The target was the UPF0102 protein NFA_41430 from Nocardia farcinica: MASATILARVGDKQALGAHGEELAARFLRDAGMEIVARNWRCRYGELDLIARDAQTTAFVEVKTRRGLGFGTPAEAVTFTKRQRIRRLALLWLAEQDGPWQQIRFDVVSVLMTPGHRPVIDHLKAVF

The starting design was a 78-residue minibinder: SIELLKEYLPEEMLEAIRKAPGVVIVRKRIGGKILITIAAITKNEKGENVAHPAKIEAKSEEEQEELRKQIEELAAQN

Modelled complex:
Amino acid sequence: MASATILARVGDKQALGAHGEELAARFLRDAGMEIVARNWRCRYGELDLIARDAQTTAFVEVKTRRGLGFGTPAEAVTFTKRQRIRRLALLWLAEQDGPWQQIRFDVVSVLMTPGHRPVIDHLKAVF
Amino acid sequence: SIELLKEYLPEEMLEAIRKAPGVVIVRKRIGGKILITIAAITKNEKGENVAHPAKIEAKSEEEQEELRKQIEELAAQN
């Protein structure tokens, strides 16, 4: 019974990620942030969420995991991934009208444990 | 030399280009104009990220290419 339920809830990695991003977006909105863009893409990659937190633009990486996270906090964004996100953020900023001088790079961790409510953790300014 | 670039950018932006670990240059042609957008990210004294955008309207293709070379030269110094 429990195994079958768990499998049904985690059948598609892409669907799991999309659900995690929706939960993250709602969490950020409930915290008073404005979602500016979701899944912004260019030929070099994708940014998960872009949000306004007062005068700061936050570039948010969403990390969705199943309940076997073993107490580990949100997996660190690797050096290579950090550089890619910075480059993508610069490309997005170059398309905007306005002086985007205050920016931040955040992680939202979404931990989905079968049978439990998701655990969402917002780590501000992680790089 | 960055003499042409100095005519377009304040010292604050020149320093940001010098210091940033990477710089993005985007060129666009809009209505016969050549717009160069430069963006760099540095960290302030508190360790917070600060984005430094700048836009330059180049007068010609030759000027646009020279500006690009000077930006790349400045970024490569550090």
């Amino acid at each position: 019974m429990a195994s079958a339920t768990i499998l049904a809830r985690v059948g598609d990695k892409q669907a799991l990620g999309a659900h995690g991003e929706e939960l993250a977006a709602r969490f950020l909105r409930d915290a008073g942030m404005e979602i500016v863009a979701r899944n912004w893409r260019c030929r070099y990659g994708e940014l998960d969420l872009i949000a306004r937190d007062a005068q700061t633009t936050a570039f948010v990486e969403v990390k969705t995991r199943r309940g076997l996270g073993f107490g580990t906090p949100a997996e660190a964004v690797t050096f290579t991934k950090r550089q890619r996100i910075r480059r993508l953020a610069l490309l997005w900023l170059a398309e905007q009208d306005g002086p985007w001088q205050q920016i931040r790079f955040d992680v939202v961790s979404v931990l989905m444990t079968p049978g439990h409510r998701p655990v969402i953790d917002h780590l501000k300014a992680v790089f | 030399s960055i003499e042409l670039l100095k005519e377009y950018l304040p010292e604050e932006m020149l320093e940001a280009i010098r210091k940033a670990p990477g710089v993005v240059i985007v060129r666009k042609r809009i209505g016969g104009k050549i717009l160069i957008t430069i963006a760099a990210i540095t960290k302030n004294e508190k360790g917070e990220n600060v984005a430094h955008p700048a836009k330059i309207e180049a007068k010609s293709e030759e000027e646009q290419e020279e500006l690009r070379k000077q930006i790349e030269e400045l970024a490569a110094q550090n």

The site comprised a target helix running from Arg86 to Glu95, a loop from Gln96 to Pro99, a strand from Trp100 to Phe105, and the terminal Phe127. The binder's first two strands set Val24 on target Leu90 and Leu91, Thr37 on target Ala94, and Ile41 on target Leu90, Ile103 and Phe105. In its third strand, Ala51 paired backbones with target Gln101, and Asn49 hydrogen-bonded to target Arg86 and the Phe127 backbone.

All structures and outcomes here came from computation, not experiment. Each mutant was made from, and compared with, the best design so far, called the template.

## Mutant 1: K55E

K55E was predicted to make a much poorer binder than the template. Binder Lys55, on the third strand, had only grazed target Gln96 and Asp97, and the mutant could not be placed reliably. Repulsion from the target's acidic Glu95 and Asp97 is a plausible cause.

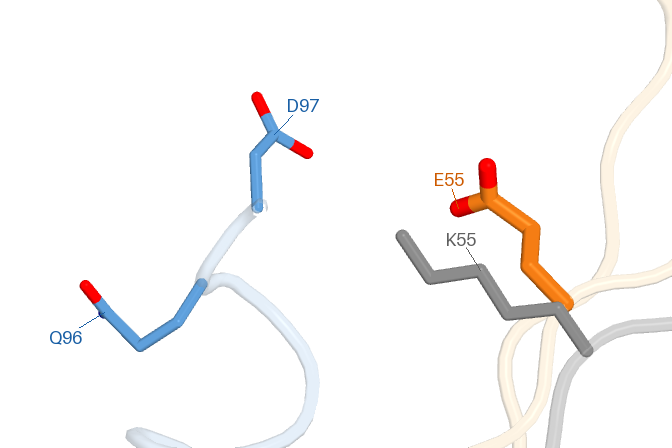
K55E beside target Gln96 and Asp97, with the old side chain gray, the new one orange and target residues blue. These views use one predicted model apiece and draw its polar contacts as dashes; the text follows the consensus of the predictions, so the two can differ.

## Mutant 2: N49D, V50P, A51G

Between the template and the N49D, V50P, A51G mutant, the predicted better binder was the template, by far. No dependable complex emerged. All three edits fell where the binder paired with the target strand. Proline lacks a backbone NH and glycine adds flexibility, so the pairing may have suffered, though no single edit could be blamed.

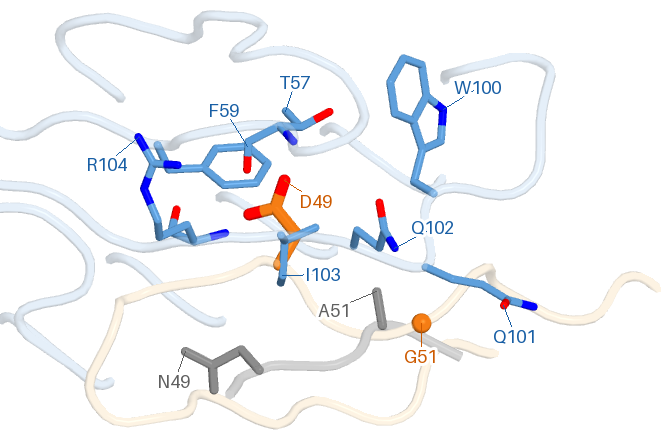
N49D and A51G, laid onto the template's pose, near target Trp100 through Arg104.

## Mutant 3: V50N

Relative to the template, V50N was expected to bind about the same, and it was not kept. Binder Val50 had brushed target Gln101, and asparagine brushed Gln102 as well, while binder Ala51 gained packing on target Leu93. So light a contact apparently tolerated a polar side chain.

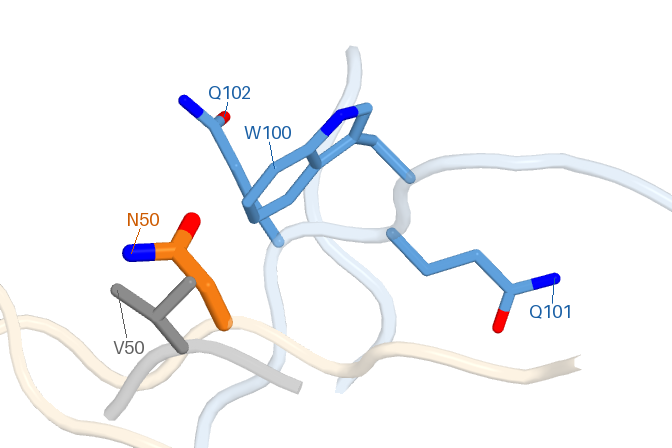
V50N near target Trp100, Gln101 and Gln102.

## Mutant 4: N49Y

N49Y gave a poorer predicted binder than the template. Besides making its hydrogen bonds, binder Asn49 had rested against target Ile103 and Phe105. With tyrosine the binding mode became uncertain, perhaps because the ring was too large for that niche.

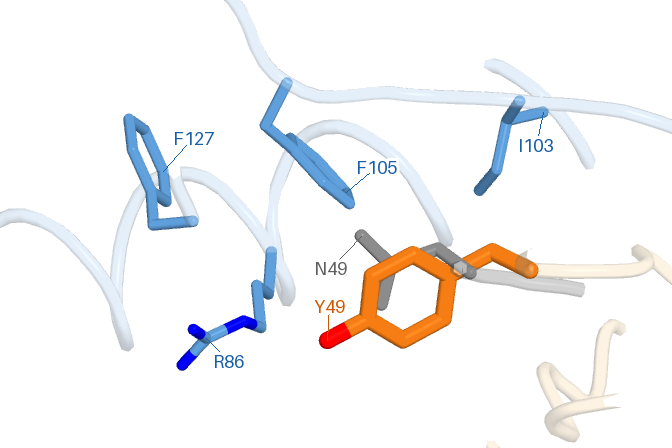
N49Y among target Arg86, Ile103, Phe105 and Phe127.

## Mutant 5: E73K

Of the template and the E73K mutant, neither was predicted to bind better, so the template stayed. This position lay on the binder's third helix, where neither side chain made lasting contact with the target, which presumably made the charge reversal harmless.

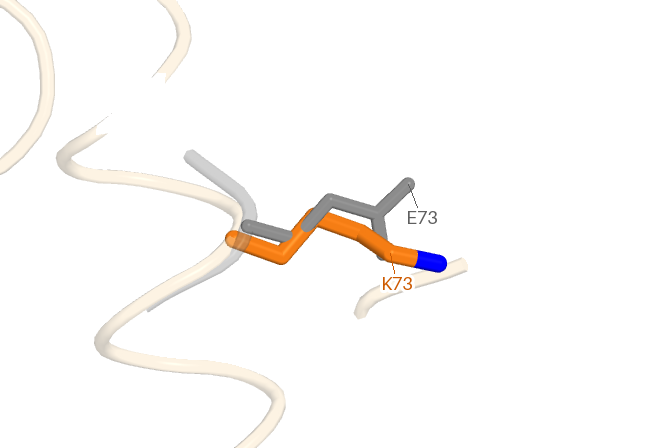
E73K, with no target residue close enough to be drawn.

## Mutant 6: I41E

I41E was predicted to bind worse than the template. Binder Ile41 had covered the hydrophobic patch of target Leu90, Ile103 and Phe105, and the mutant found no convincing position. Burying a carboxylate there would be expected to carry a desolvation cost.

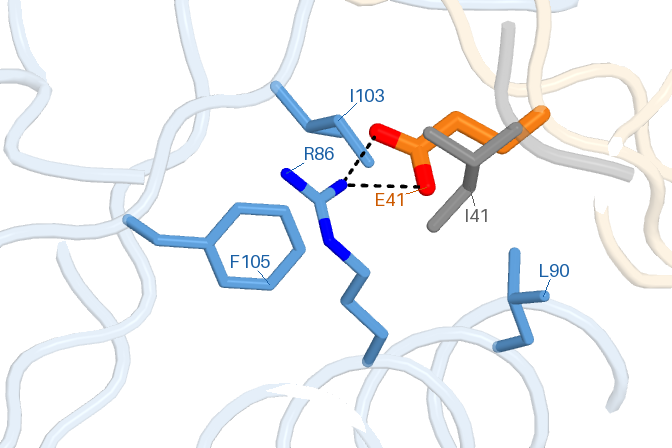
I41E facing target Arg86, Leu90, Ile103 and Phe105.

## Mutant 7: K43A, A51M, K55I

Together, K43A, A51M and K55I were expected to make a poorer binder than the template. The edits removed a binder lysine close to the like-charged target Arg86 and another beside the target loop, and enlarged the alanine lying against target Gln101 and Ile103. The complex was poorly defined. Methionine may have crowded the paired strands, but its effect was not isolated.

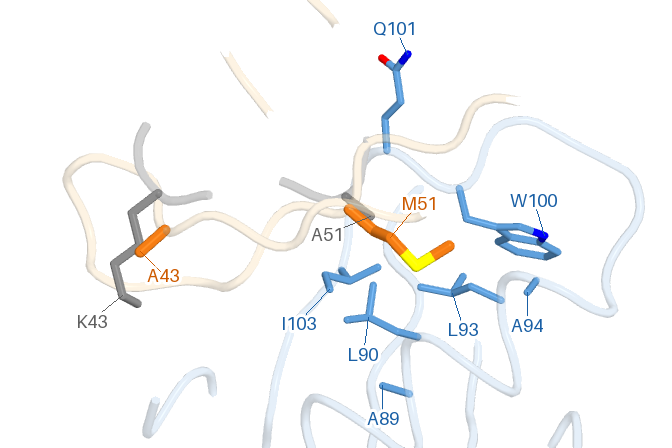
A51M and K43A, laid onto the template's pose, with target residues including Leu90, Leu93, Gln101 and Ile103.

## Mutant 8: K28I, N49D, P53L

Between the template and the K28I, N49D, P53L mutant, neither was the better predicted binder. The binder shifted, and its Asp49 formed a salt bridge with target Arg86 and a backbone hydrogen bond with Ile103, leaving Phe105 and Phe127. Binder Leu53 lay against target Leu93, Pro99 and Trp100, where proline had only skimmed Trp100, while binder Ile28 lost the lysine's faint contact with target Glu95. Gains and losses may have cancelled, and none of the edits was kept.

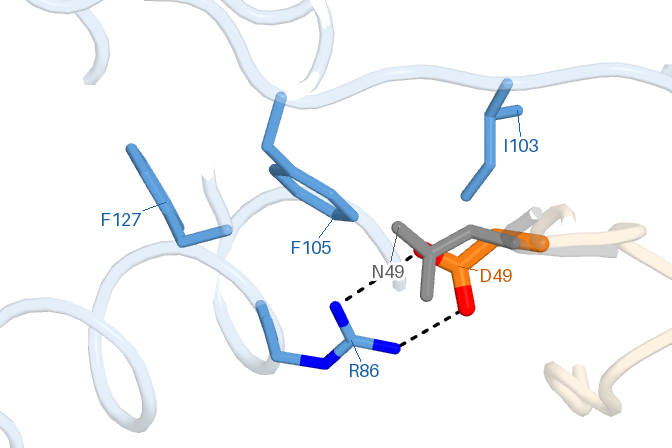
N49D among target Arg86, Ile103, Phe105 and Phe127.

## Mutant 9: I41D

Relative to the template, I41D was computed to bind worse. As with glutamate, no reliable arrangement replaced the isoleucine's packing on target Leu90, Ile103 and Phe105. The nearby target Arg86 apparently could not compensate for an acid on that nonpolar surface.

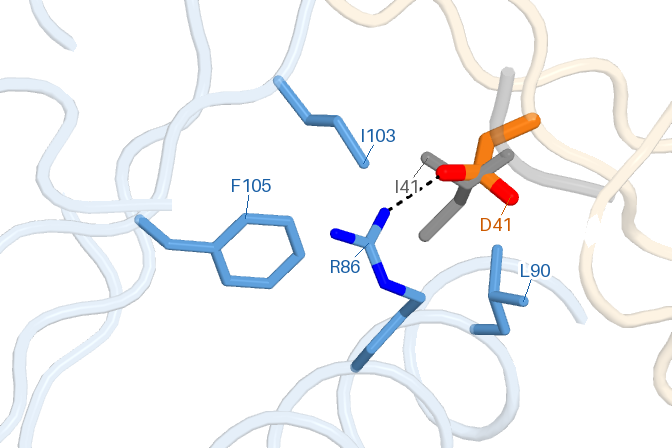
I41D facing target Arg86, Leu90, Ile103 and Phe105.

## Mutant 10: A39Y

A39Y produced a far poorer predicted binder than the template. Binder Ala39, on the second strand, had just reached target Leu90, and the mutant's placement was uncertain. A light contact need not mean spare room, and the ring may have held the binder's sheet off the target helix.

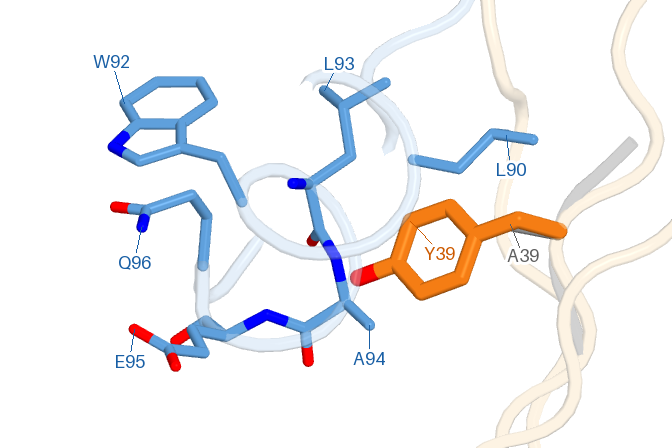
A39Y, laid onto the template's pose, near target Leu90, Leu93 and Ala94.

## Mutant 11: N49V

Of the template and the N49V mutant, the template was expected to bind much better. No trustworthy complex was obtained. Valine is close to asparagine in size but cannot make side-chain hydrogen bonds, which suggests that the polar contacts with target Arg86 and the Phe127 backbone mattered.

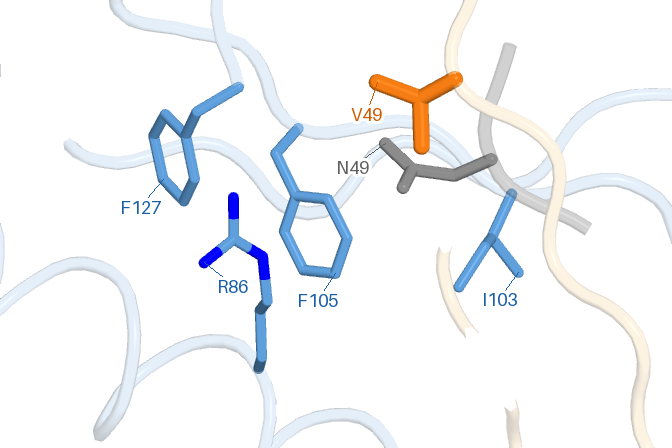
N49V among target Arg86, Ile103, Phe105 and Phe127.

## Mutant 12: I41V

I41V was predicted to bind worse than the template. Losing just one carbon left the binder without a well-defined position. Taken with the two acids, this suggested that the target's Leu90, Ile103 and Phe105 patch called for reach as well as hydrophobicity.

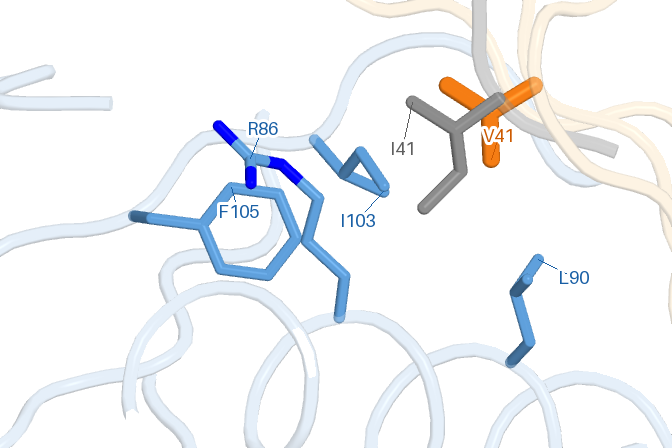
I41V facing target Arg86, Leu90, Ile103 and Phe105.

## Mutant 13: P53I

P53I was predicted to make a far better binder, and this mutant became the template. Binder Pro53 had scarcely met target Trp100, whereas Ile53 packed against target Leu93 and Gly98 and formed a backbone hydrogen bond with Pro99. Replacing proline frees a backbone NH, which plausibly extended the strand pairing, and isoleucine suits a strand. Along the same edge, binder Glu48 gained a hydrogen bond to target Gln102, and binder Val50 and Ala51 settled on target Trp100 and Leu93, respectively.

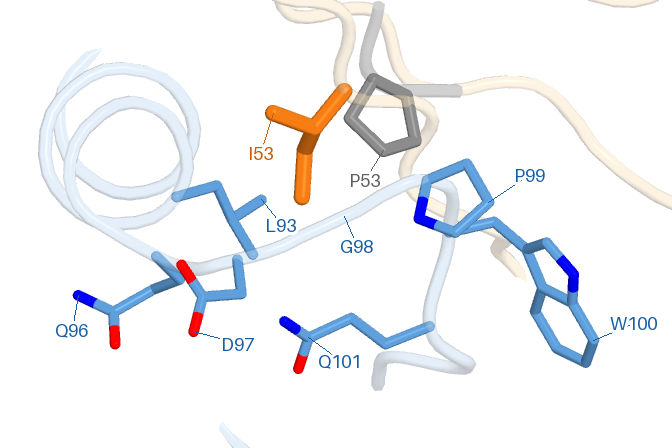
P53I beside target Leu93 and Gln96 through Gln101.

## Mutant 14: G22A, N49D, I53L

Between the new template and the G22A, N49D, I53L mutant, the template was by far the better predicted binder. Binder residue 22, in a loop, still only grazed target Leu90. Binder Asp49 gained a salt bridge with target Arg86 but lost the hydrogen bonds to Ile103 and Phe127. Binder Leu53 kept contact with target Leu93 but lost the backbone bond to Pro99, and binder Glu48 released target Gln102. The strand pairing seemed to loosen, though the edits could not be judged separately.

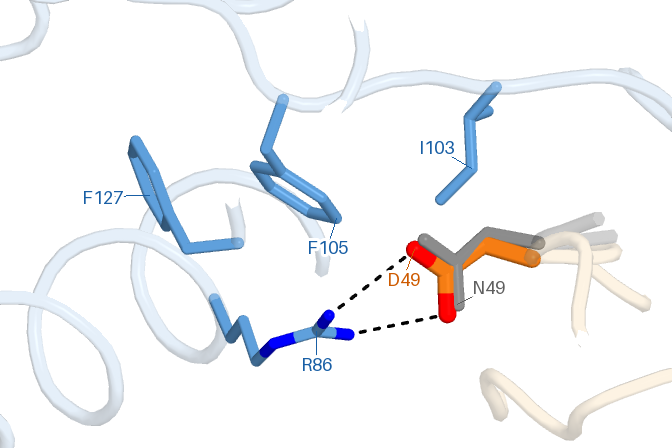
N49D near target Arg86, Ile103, Phe105 and Phe127.

## Mutant 15: T37H, V50I, H52N

Relative to the template, the T37H, V50I, H52N mutant was predicted to bind better, and all three edits were carried forward. Binder His37 kept threonine's packing on target Ala94 and added a hydrogen bond to its backbone. Binder Ile50 reached target Gln102 as well as Trp100, while residue 52 of the binder stayed marginal.

Elsewhere, binder Lys28 formed a salt bridge with target Glu95, binder Lys55 bonded to that residue's backbone, and binder Ala39 met target Ala94, although binder Asn49 left target Phe105. A closer fit at the end of the target helix may explain the joint gain.

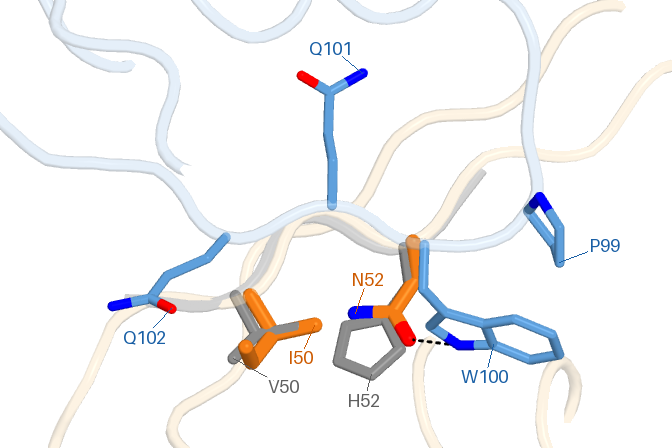
V50I and H52N along target Pro99, Trp100, Gln101 and Gln102.

## Mutant 16: K28H

K28H was expected to give a much poorer binder than the template. Binder Lys28, on the first strand, had been paired with target Glu95, and the mutant could not be positioned with confidence. Histidine, shorter and mostly neutral, presumably could not sustain the salt bridge. The earlier mutant containing K28I had been tolerated, but its template had no such bridge to lose.

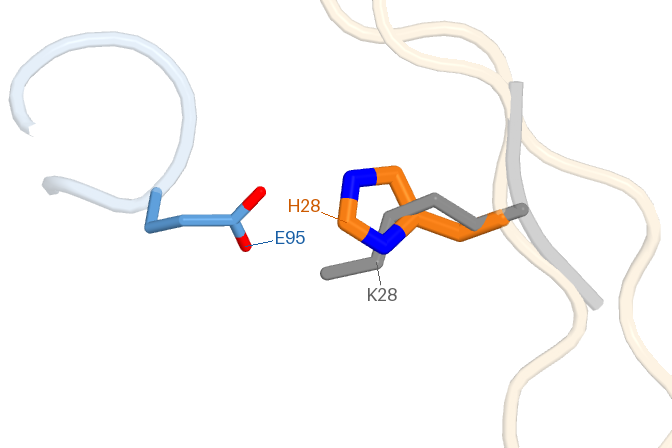
K28H, laid onto the template's pose, beside target Glu95.

## Mutant 17: N52H

Of the template and the N52H mutant, the better predicted binder was the mutant, which became the template. The restored histidine, like asparagine, only brushed target Pro99 and Trp100, so its own contacts did not explain the result. Binder Ile53 and Lys55 gained packing on target Asp97 and Glu95, respectively, while binder Ile41 lost target Phe105. The earlier joint gain therefore appeared to come from T37H, V50I or both.

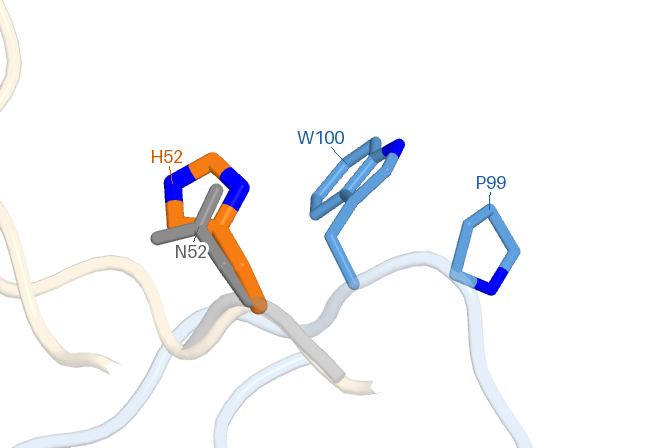
N52H beside target Pro99 and Trp100.

## Mutant 18: V24Y

V24Y was expected to bind worse than the template, and it was dropped. Binder Tyr24 kept valine's contacts with target Leu90 and Leu91 and also reached Ala94. The contacts did not account for the decline, though the ring may have fitted awkwardly against the helix.

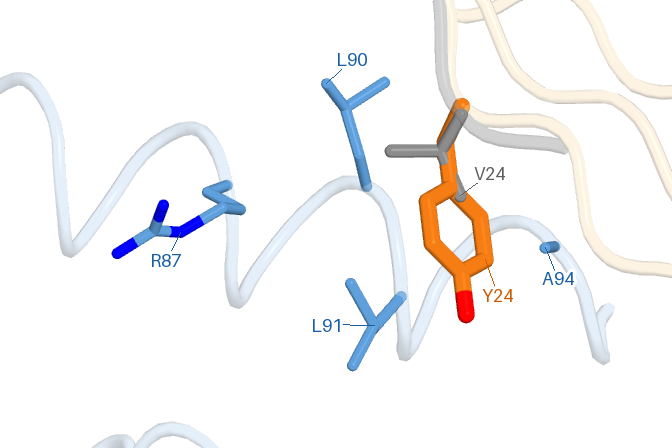
V24Y against target Arg87, Leu90, Leu91 and Ala94.

## The final design

The best design was mutant 17, which differed from the start by T37H, V50I and P53I. Its modelled interface was confident, and it was predicted to bind far better than the start: SIELLKEYLPEEMLEAIRKAPGVVIVRKRIGGKILIHIAAITKNEKGENIAHIAKIEAKSEEEQEELRKQIEELAAQN

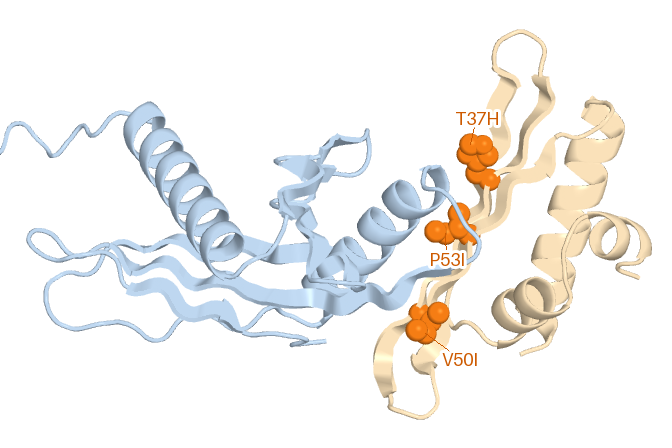
The whole final complex, with the target pale blue, the binder pale orange and side chains that differ from the start as orange spheres.

The predictions favored a binder strand paired with the target's edge, with binder Asn49, Ala51 and Ile53 making backbone hydrogen bonds to target Ile103, Gln101 and Pro99, respectively. Isoleucine in place of proline at binder position 53 gave the clearest gain. Along that strand, they also preferred asparagine to tyrosine or valine at 49 and histidine to asparagine at 52, and they accommodated isoleucine at 50.

Over the target's hydrophobic Leu90, Leu91, Leu93 and Ile103, they favored nonpolar binder side chains of matching size: valine at 24, alanine at 39 and isoleucine at 41. Near target Ala94 and Glu95, they favored binder lysines at 28 and 55, with His37 supplying a hydrogen bond whose separate worth was untested. On these predictions, the things to avoid in the binder were acids at 41 or 55, a shorter side chain at 41, tyrosine at 24 or 39, proline in the pairing strand, and loss of the Lys28 salt bridge once it had formed.